Q: The target is the plasmid mobilization relaxosome protein MobC from Chryseobacterium.

Target sequence: MEQTARIDIRLSQEEKEHLTKKCSELGCTYTEFFISKIKDEIDYSTKKTIFDFIRKDDYFYSKIDNNINQIAKIVNAEKQITNNLLHQHNQLLSELYYLSKTKSDIILKIFNLLKK

Starting binder: MSDDDEDEEEFREELRELKREIKRDKRAIKKLVKLSFKIAKIVGDNDEFVKEMIEIAEELVKFAEKYDEVIEEIEELL

Modelled complex:
Amino acid sequence: MEQTARIDIRLSQEEKEHLTKKCSELGCTYTEFFISKIKDEIDYSTKKTIFDFIRKDDYFYSKIDNNINQIAKIVNAEKQITNNLLHQHNQLLSELYYLSKTKSDIILKIFNLLKK
Amino acid sequence: MSDDDEDEEEFREELRELKREIKRDKRAIKKLVKLSFKIAKIVGDNDEFVKEMIEIAEELVKFAEKYDEVIEEIEELL
């Protein structure tokens, strides 16, 4: 199956080391690990762990929202935008586009597997 | 309530939390799209960065609609 979607998650160093060790012991990628746990009709505790990994990007969205509000305040007050601020805005657009594309695709795949 | 019923209710609560998160993400998308169109009005449609900005903003609207699909799927599981 072609893998065309991506998620980004933030972990503590200890959490990352544990996940890496687990995937290494199983001989699989992080993606294979997550998908195999879903496909095995996993219990609630495992489902919760997977959803917790998905939801850890809340901090990232909060930073994006703060930056949007800062740019909006300047644009509303000055009725103009500098080239530097336009560049920052376009970076936010690109970051949110990438995150939204990968997050929606992964979530819908997970829900399709849970319905089976 | 049995142990199986408690596990099922905890799973439903996790689904409700995910739904709240998706709604927050959708709101951020809508804010950024709205700001992008405001910037385009100020700068003008001929600017190449503005053209690229609007293309991305229009794609983000499609992902906001896709988040509606996610919300519907969550509601079916609840």

All structures and binding effects here are computed, not measured, and may be mistaken.

What does the binder edit E73M do?

A: E73 lies against target F111 and forms a salt bridge with K115. With methionine, predicted binding is unchanged, so the start remains the running best. M73 keeps only the F111 contact, suggesting that the bridge is dispensable.

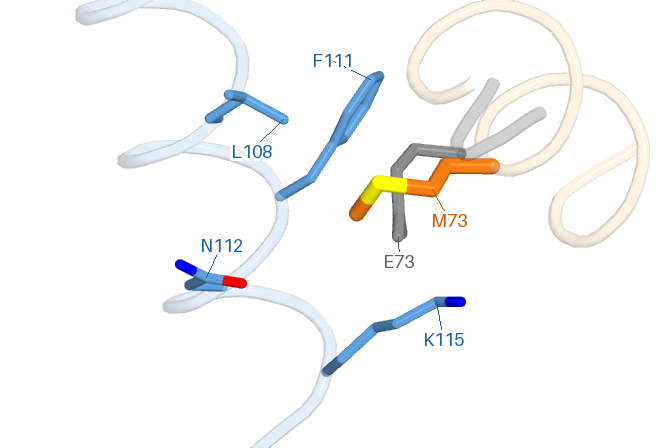
E73M near target F111 and K115, with the old side chain gray, the new one orange and target residues blue. Here and below, any dashes link polar atoms that lie close in one sampled model; some don't hold up in repeat predictions, and the text doesn't count them.

Q: What about K38R?

A: Binder K38 hydrogen-bonds to target N76. The design ranks about the same, and the edit is dropped. Arginine makes that bond too, so either donor seems to serve.

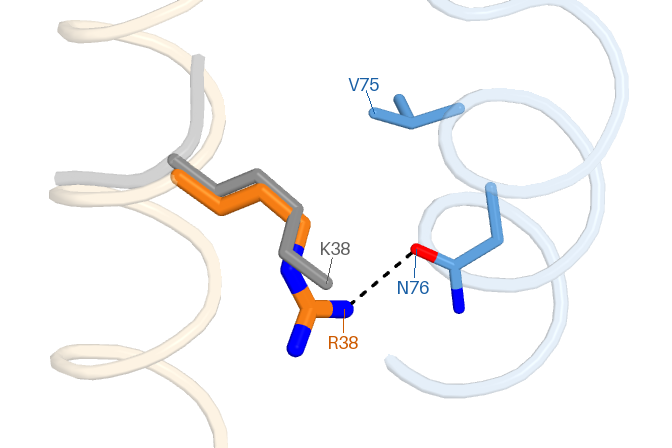
K38R beside target V75 and N76.

Q: How does R24H/S36Y/F63T fare?

A: Binder R24 pairs with target D58, S36 hydrogen-bonds to H89, and F63 rests on Y97, S100 and K101. Predicted binding is reduced, and the set is discarded. The binder cannot be placed reliably, so contacts offer no explanation, and no single edit can be blamed.

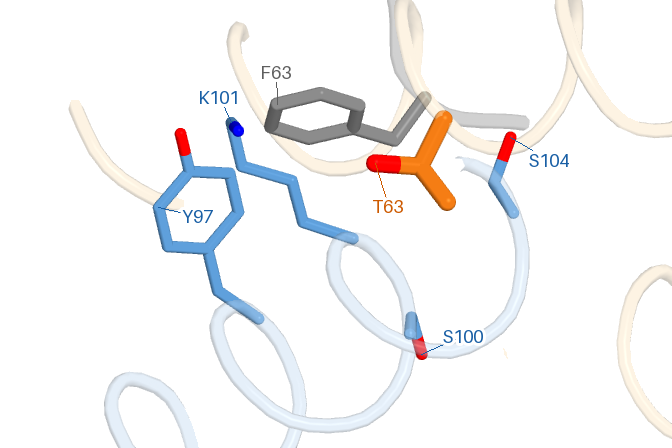
F63T with target Y97, S100, K101 and S104.

Q: And L32W?

A: Binder L32 sits among target I68, H89, L92, L93 and L96. The calculation disfavors tryptophan, so leucine stays. The resulting pose is uncertain, but the large ring plausibly overfills this mostly hydrophobic patch.

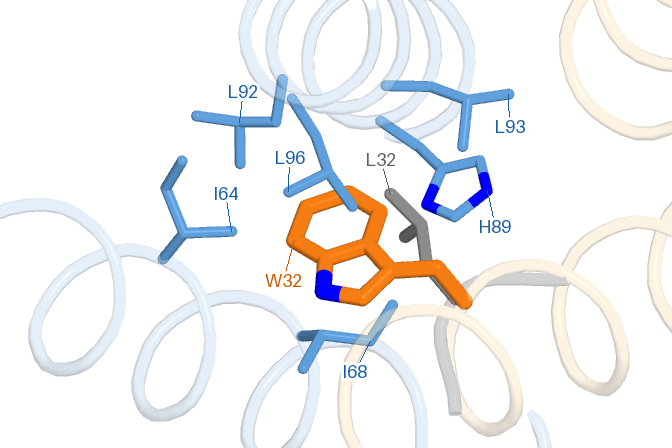
L32W among target I68, H89, L92, L93 and L96.

Q: What happens with E10L?

A: Binder E10 leans on target Y44. The modelled interaction holds level, and the edit is not kept. Leucine meets the same ring, which apparently needs no charged partner.

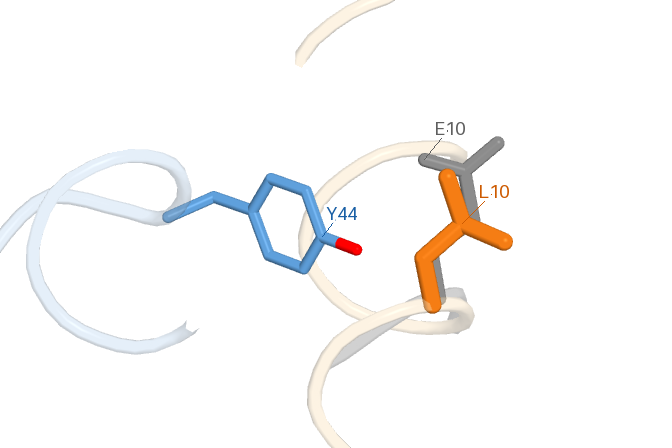
E10L next to target Y44.

Q: And E10V, at the same position?

A: This again replaces the glutamate touching target Y44. Predicted binding is unchanged, and the start stays in place. The shorter valine makes no consistent contact with the target, so this position probably contributes little.

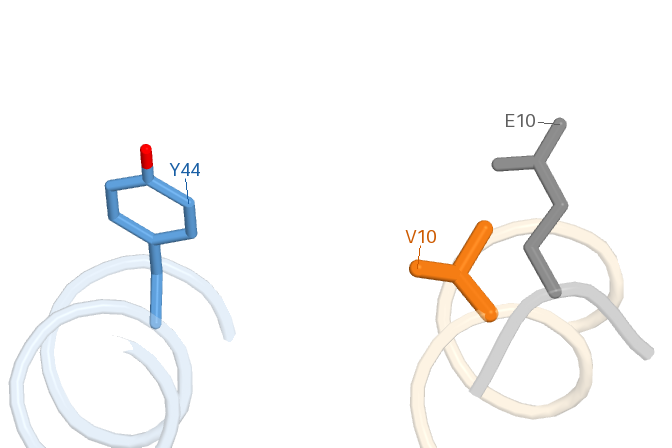
E10V next to target Y44.

Q: What does I56R do?

A: I56, on the binder's second helix, contacts target L93. Predicted binding is improved, and this becomes the running best. Arginine keeps L93 and adds a hydrogen bond to S94, while binder K31 gains one to target N69. Its long stem and polar tip may suit a spot where hydrophobic and polar surfaces meet.

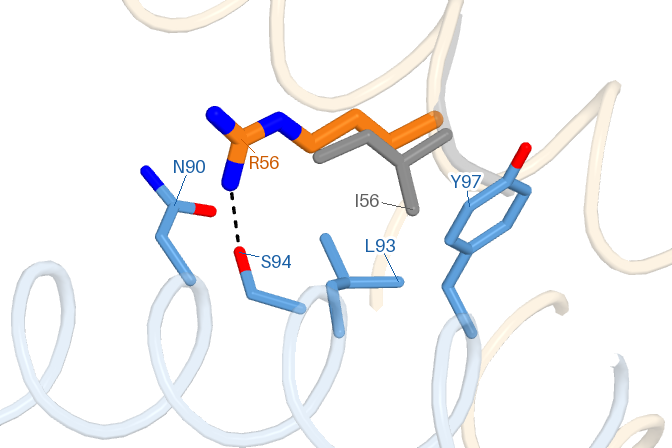
I56R with target N90, L93, S94 and Y97.

Q: What about L32A?

A: This shortens the binder leucine amid target I68, H89, L92, L93 and L96. The design ranks higher, and the edit is carried forward. Alanine only grazes the patch, and the new hydrogen bonds to S94 and N69 disappear. However, binder E21 and A28 now reach target D58 and D65, and F49 gains a backbone hydrogen bond to N90. Taken with the tryptophan result, this suggests that less bulk lets the helices settle against the target.

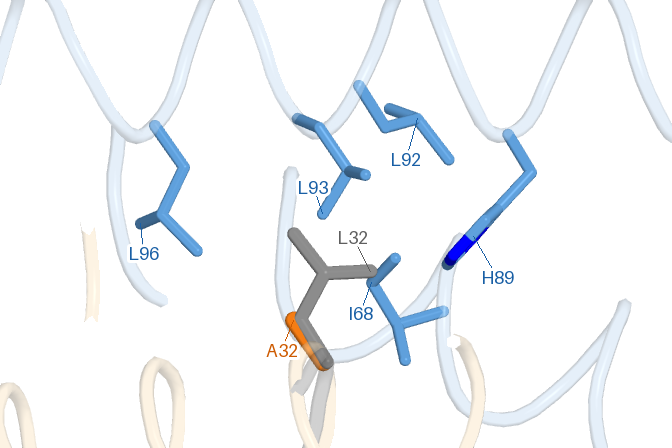
L32A among target I68, H89, L92, L93 and L96.

Q: How does E10L/E17K/A28I/Y67F fare?

A: In the running best, binder E10 hydrogen-bonds to target Y44, E17 pairs with R55, A28 touches D65, and Y67 meets S104 and hydrogen-bonds to Y61. The modelled interaction gets stronger, and all four edits are kept. I28 spans target Y61, D65 and L96, while F67 lies along S100, K103 and S104. L10 stays on Y44, and K17 hardly reaches R55. Added nonpolar contact may outweigh the lost polar bonds, though this step isolates no edit.

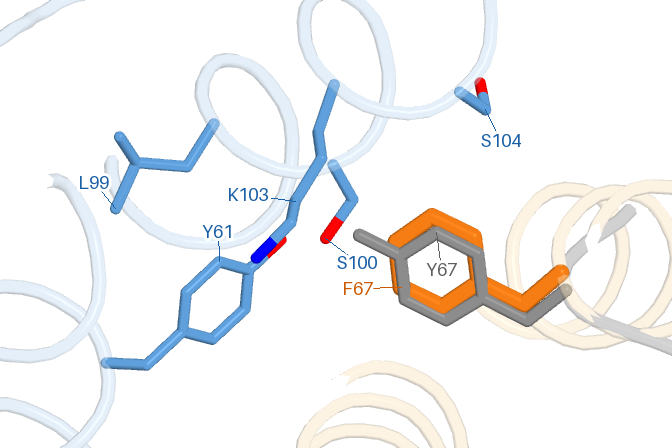
Y67F with target Y61, S100, K103 and S104.

Q: What does R24W do?

A: Binder R24 forms a salt bridge with target D58 but also sits near the like charge of K103. Predicted binding is unchanged, so arginine stays. Tryptophan merely brushes D65, and losing an attraction and a repulsion together may even out.

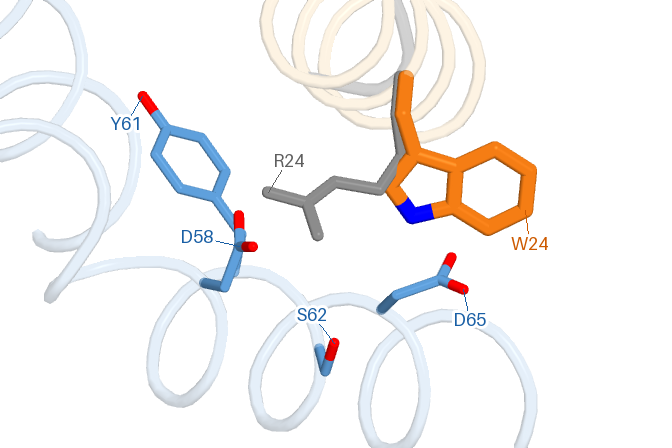
R24W near target D58, Y61 and D65.

Q: And R24W/M53A/E73M/E76G?

A: Besides R24's pairing with target D58, this alters binder M53, on H89, N90 and L93; E73, on F111 and K115; and E76, also paired with K115. The ranking holds steady, and the set is dropped. A53 retains only faint contact, M73 keeps F111, and both bridges to K115 vanish. New links from binder E21 to target K103 and from binder E52 to target N90 may compensate.

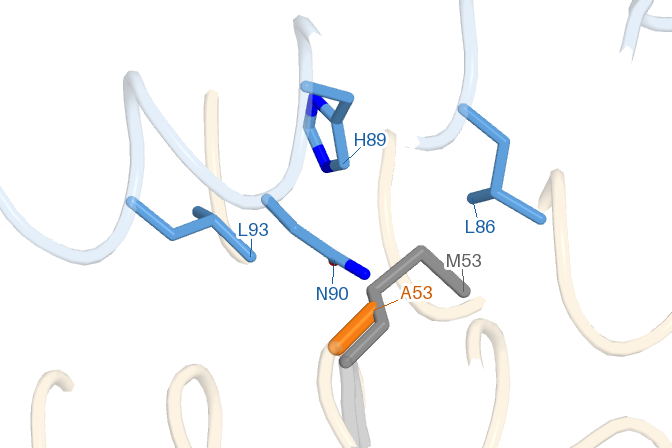
M53A with target L86, H89, N90 and L93.

Q: What about D25N?

A: Binder D25 touches target Y61 and pairs with K103, close to the acidic D57. The calculation has no preference, so aspartate remains. Asparagine keeps Y61 while shedding both the bridge and the repulsion, which may cancel.

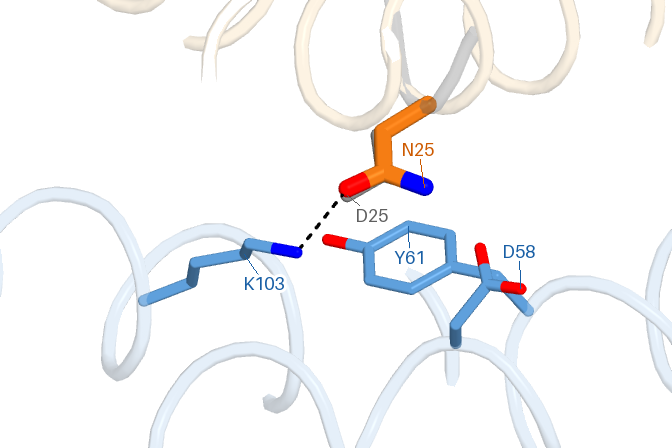
D25N near target D58, Y61 and K103.

Q: What happens with E69R?

A: Binder E69 only skims target L108. Predicted binding is unchanged, and the edit is left out. Arginine finds no lasting partner, so charge at this edge probably matters little.

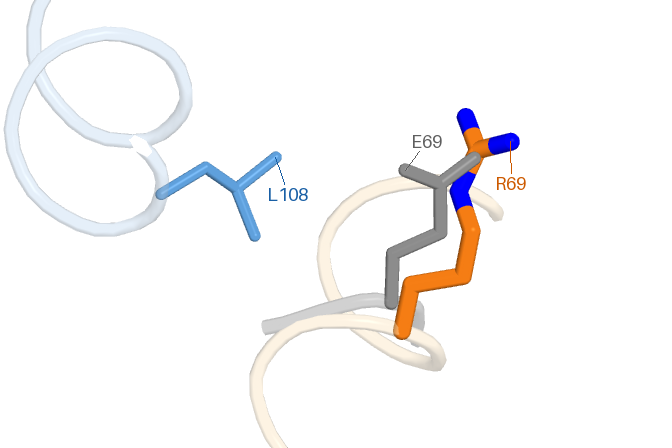
E69R near target L108.

Q: How does K17I/R24E/S36T/L60F fare?

A: Binder K17 is marginally near target R55, R24 pairs with D58, S36 hydrogen-bonds to H89, and L60 nestles against L93, L96 and Y97. The design ranks lower, and none of these edits is kept. I17, T36 and F60 have the same partners as before, but E24 sits near the like charge of target D65, and binder F49 loses its backbone bond to N90. Repulsion or crowding by F60 could be responsible, but the step cannot separate them.

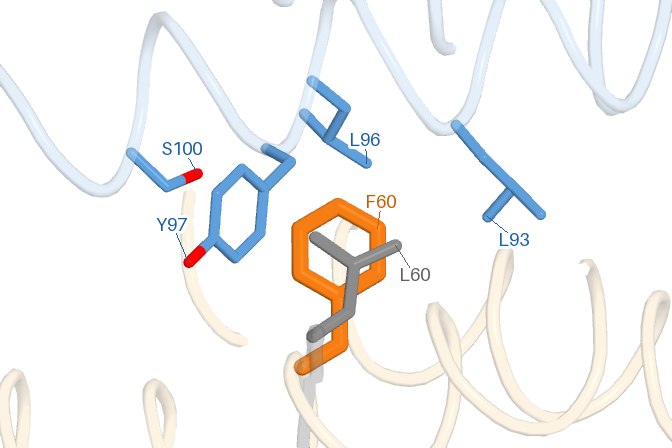
L60F against target L93, L96, Y97 and S100.

Q: And F49L/E59Q/F63V?

A: Binder F49 contacts target L86 and bonds to N90 through its backbone, E59 lies on Y97, and F63 covers Y97, S100 and K101. This set is favored by the calculation and becomes the running best. All three replacements keep those partners, and binder I39 gains contact with target V75. Smaller side chains may allow a closer fit, but the contacts explain little and credit belongs to the group.

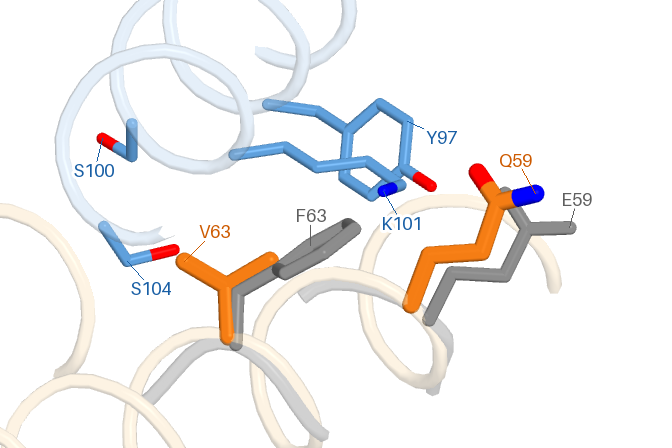
F63V and E59Q with target Y97, S100, K101 and S104.

Q: What does R56M do?

A: Binder R56 touches target L93 and S94, hydrogen-bonding to the latter. The modelled interaction is about as strong, so arginine stays. Methionine contacts N90, L93 and S94 without that bond. Reach may therefore matter more than charge in explaining the earlier gain over isoleucine.

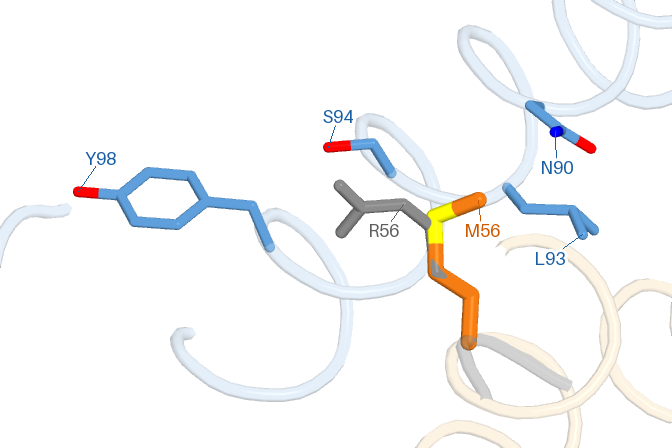
R56M with target N90, L93, S94 and Y98.

Q: What about L15I?

A: Binder L15 meets target F51 and F111. Predicted binding is unchanged, and leucine is retained. Isoleucine touches both rings too, so either aliphatic shape seems acceptable.

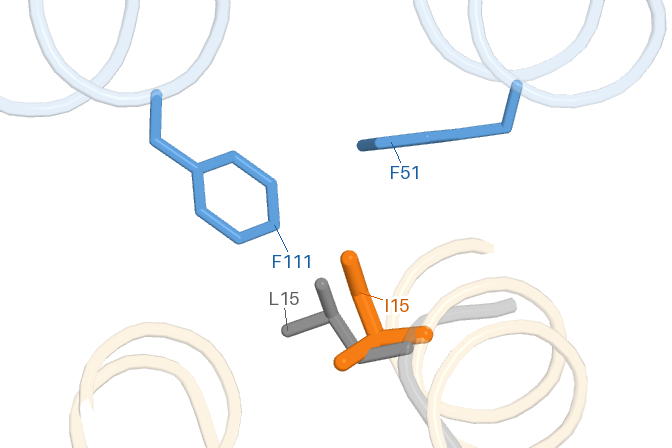
L15I with target F51 and F111.

Q: How does D25N/E52K/M53A/E73M fare?

A: Binder D25 meets target Y61 and K103, E52 grazes N90, M53 rests on H89 and L93, and E73 engages F111 and K115. The design ranks about the same and is set aside. N25 hydrogen-bonds to K103, K52 stays peripheral, A53 largely withdraws, and M73 keeps F111. This again suggests that methionine is not essential at 53.

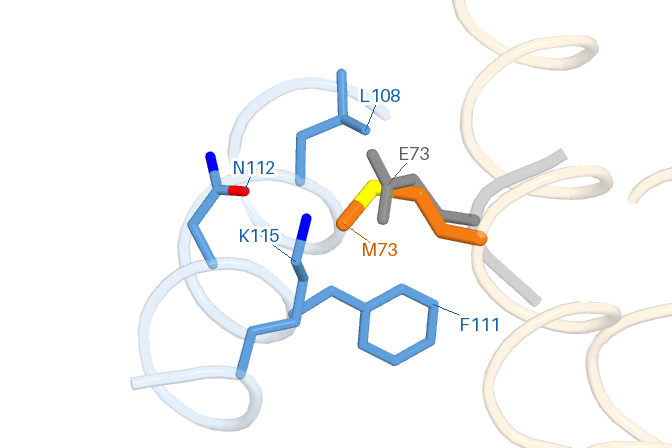
E73M near target L108, F111 and K115.

Q: And E73T?

A: Binder E73 still touches target F111 and pairs with K115. Predicted binding stays level, and the edit is not adopted. Like methionine, threonine keeps F111 and gives up the bridge, which again appears optional.

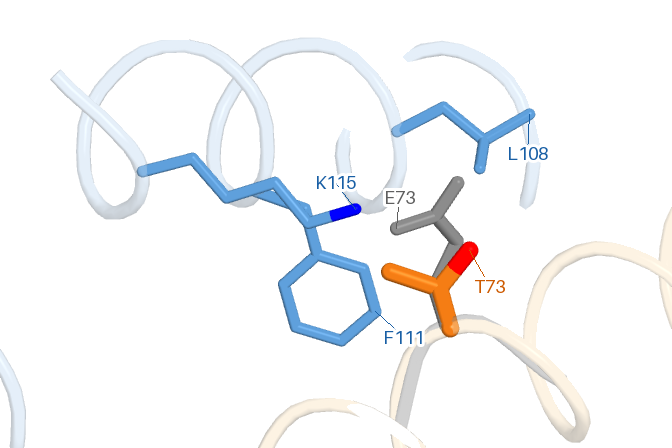
E73T near target L108, F111 and K115, with the old binder laid onto the new pose.

Q: Which design is best overall?

A: The one carrying E10L/E17K/A28I/L32A/F49L/I56R/E59Q/F63V/Y67F. It ranks far higher than the start, and its predicted interface is confident.

Final binder: MSDDDEDEELFREELRKLKREIKRDKRIIKKAVKLSFKIAKIVGDNDELVKEMIERAEQLVKVAEKFDEVIEEIEELL

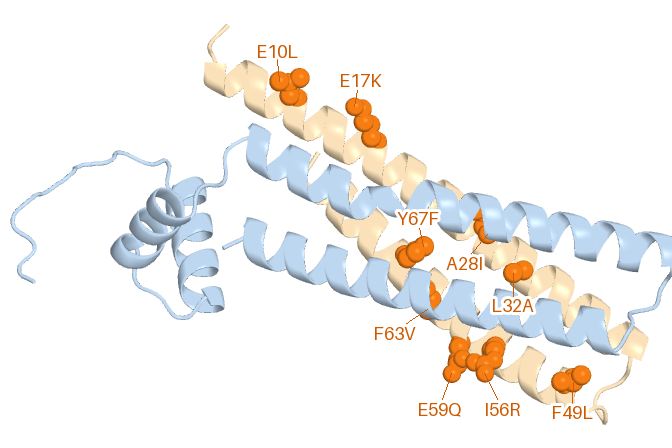
The final complex, with the target pale blue, the binder pale orange and side chains that differ from the start as orange spheres.

Q: What does this target want from a binder?

A: The predictions favor a long, largely hydrophobic face across both binder helices. Binder F11, L15 and L18 cover target F51; L35 and I39 meet the region around V75 and H89; L60 sits on L93, L96 and Y97; and V70, I74 and L77 line the stretch from I107 to F111. Most of these were never varied, so their role is inferred from contacts.

The clearest preferences are a small residue at binder 32 and a long one, arginine or methionine, at 56 beside target L93 and S94. I28, L49, Q59, V63 and F67 are favored only as members of groups. Binder positions 10, 25, 38, 69 and 73 tolerate the replacements tried, and the salt bridges tested seem to add little.

The calculations argue against a bulky ring at 32. Less certainly, since they appear only in disfavored combinations, they caution against tyrosine at 36, phenylalanine at 60, and an acid at 24 near target D58 and D65.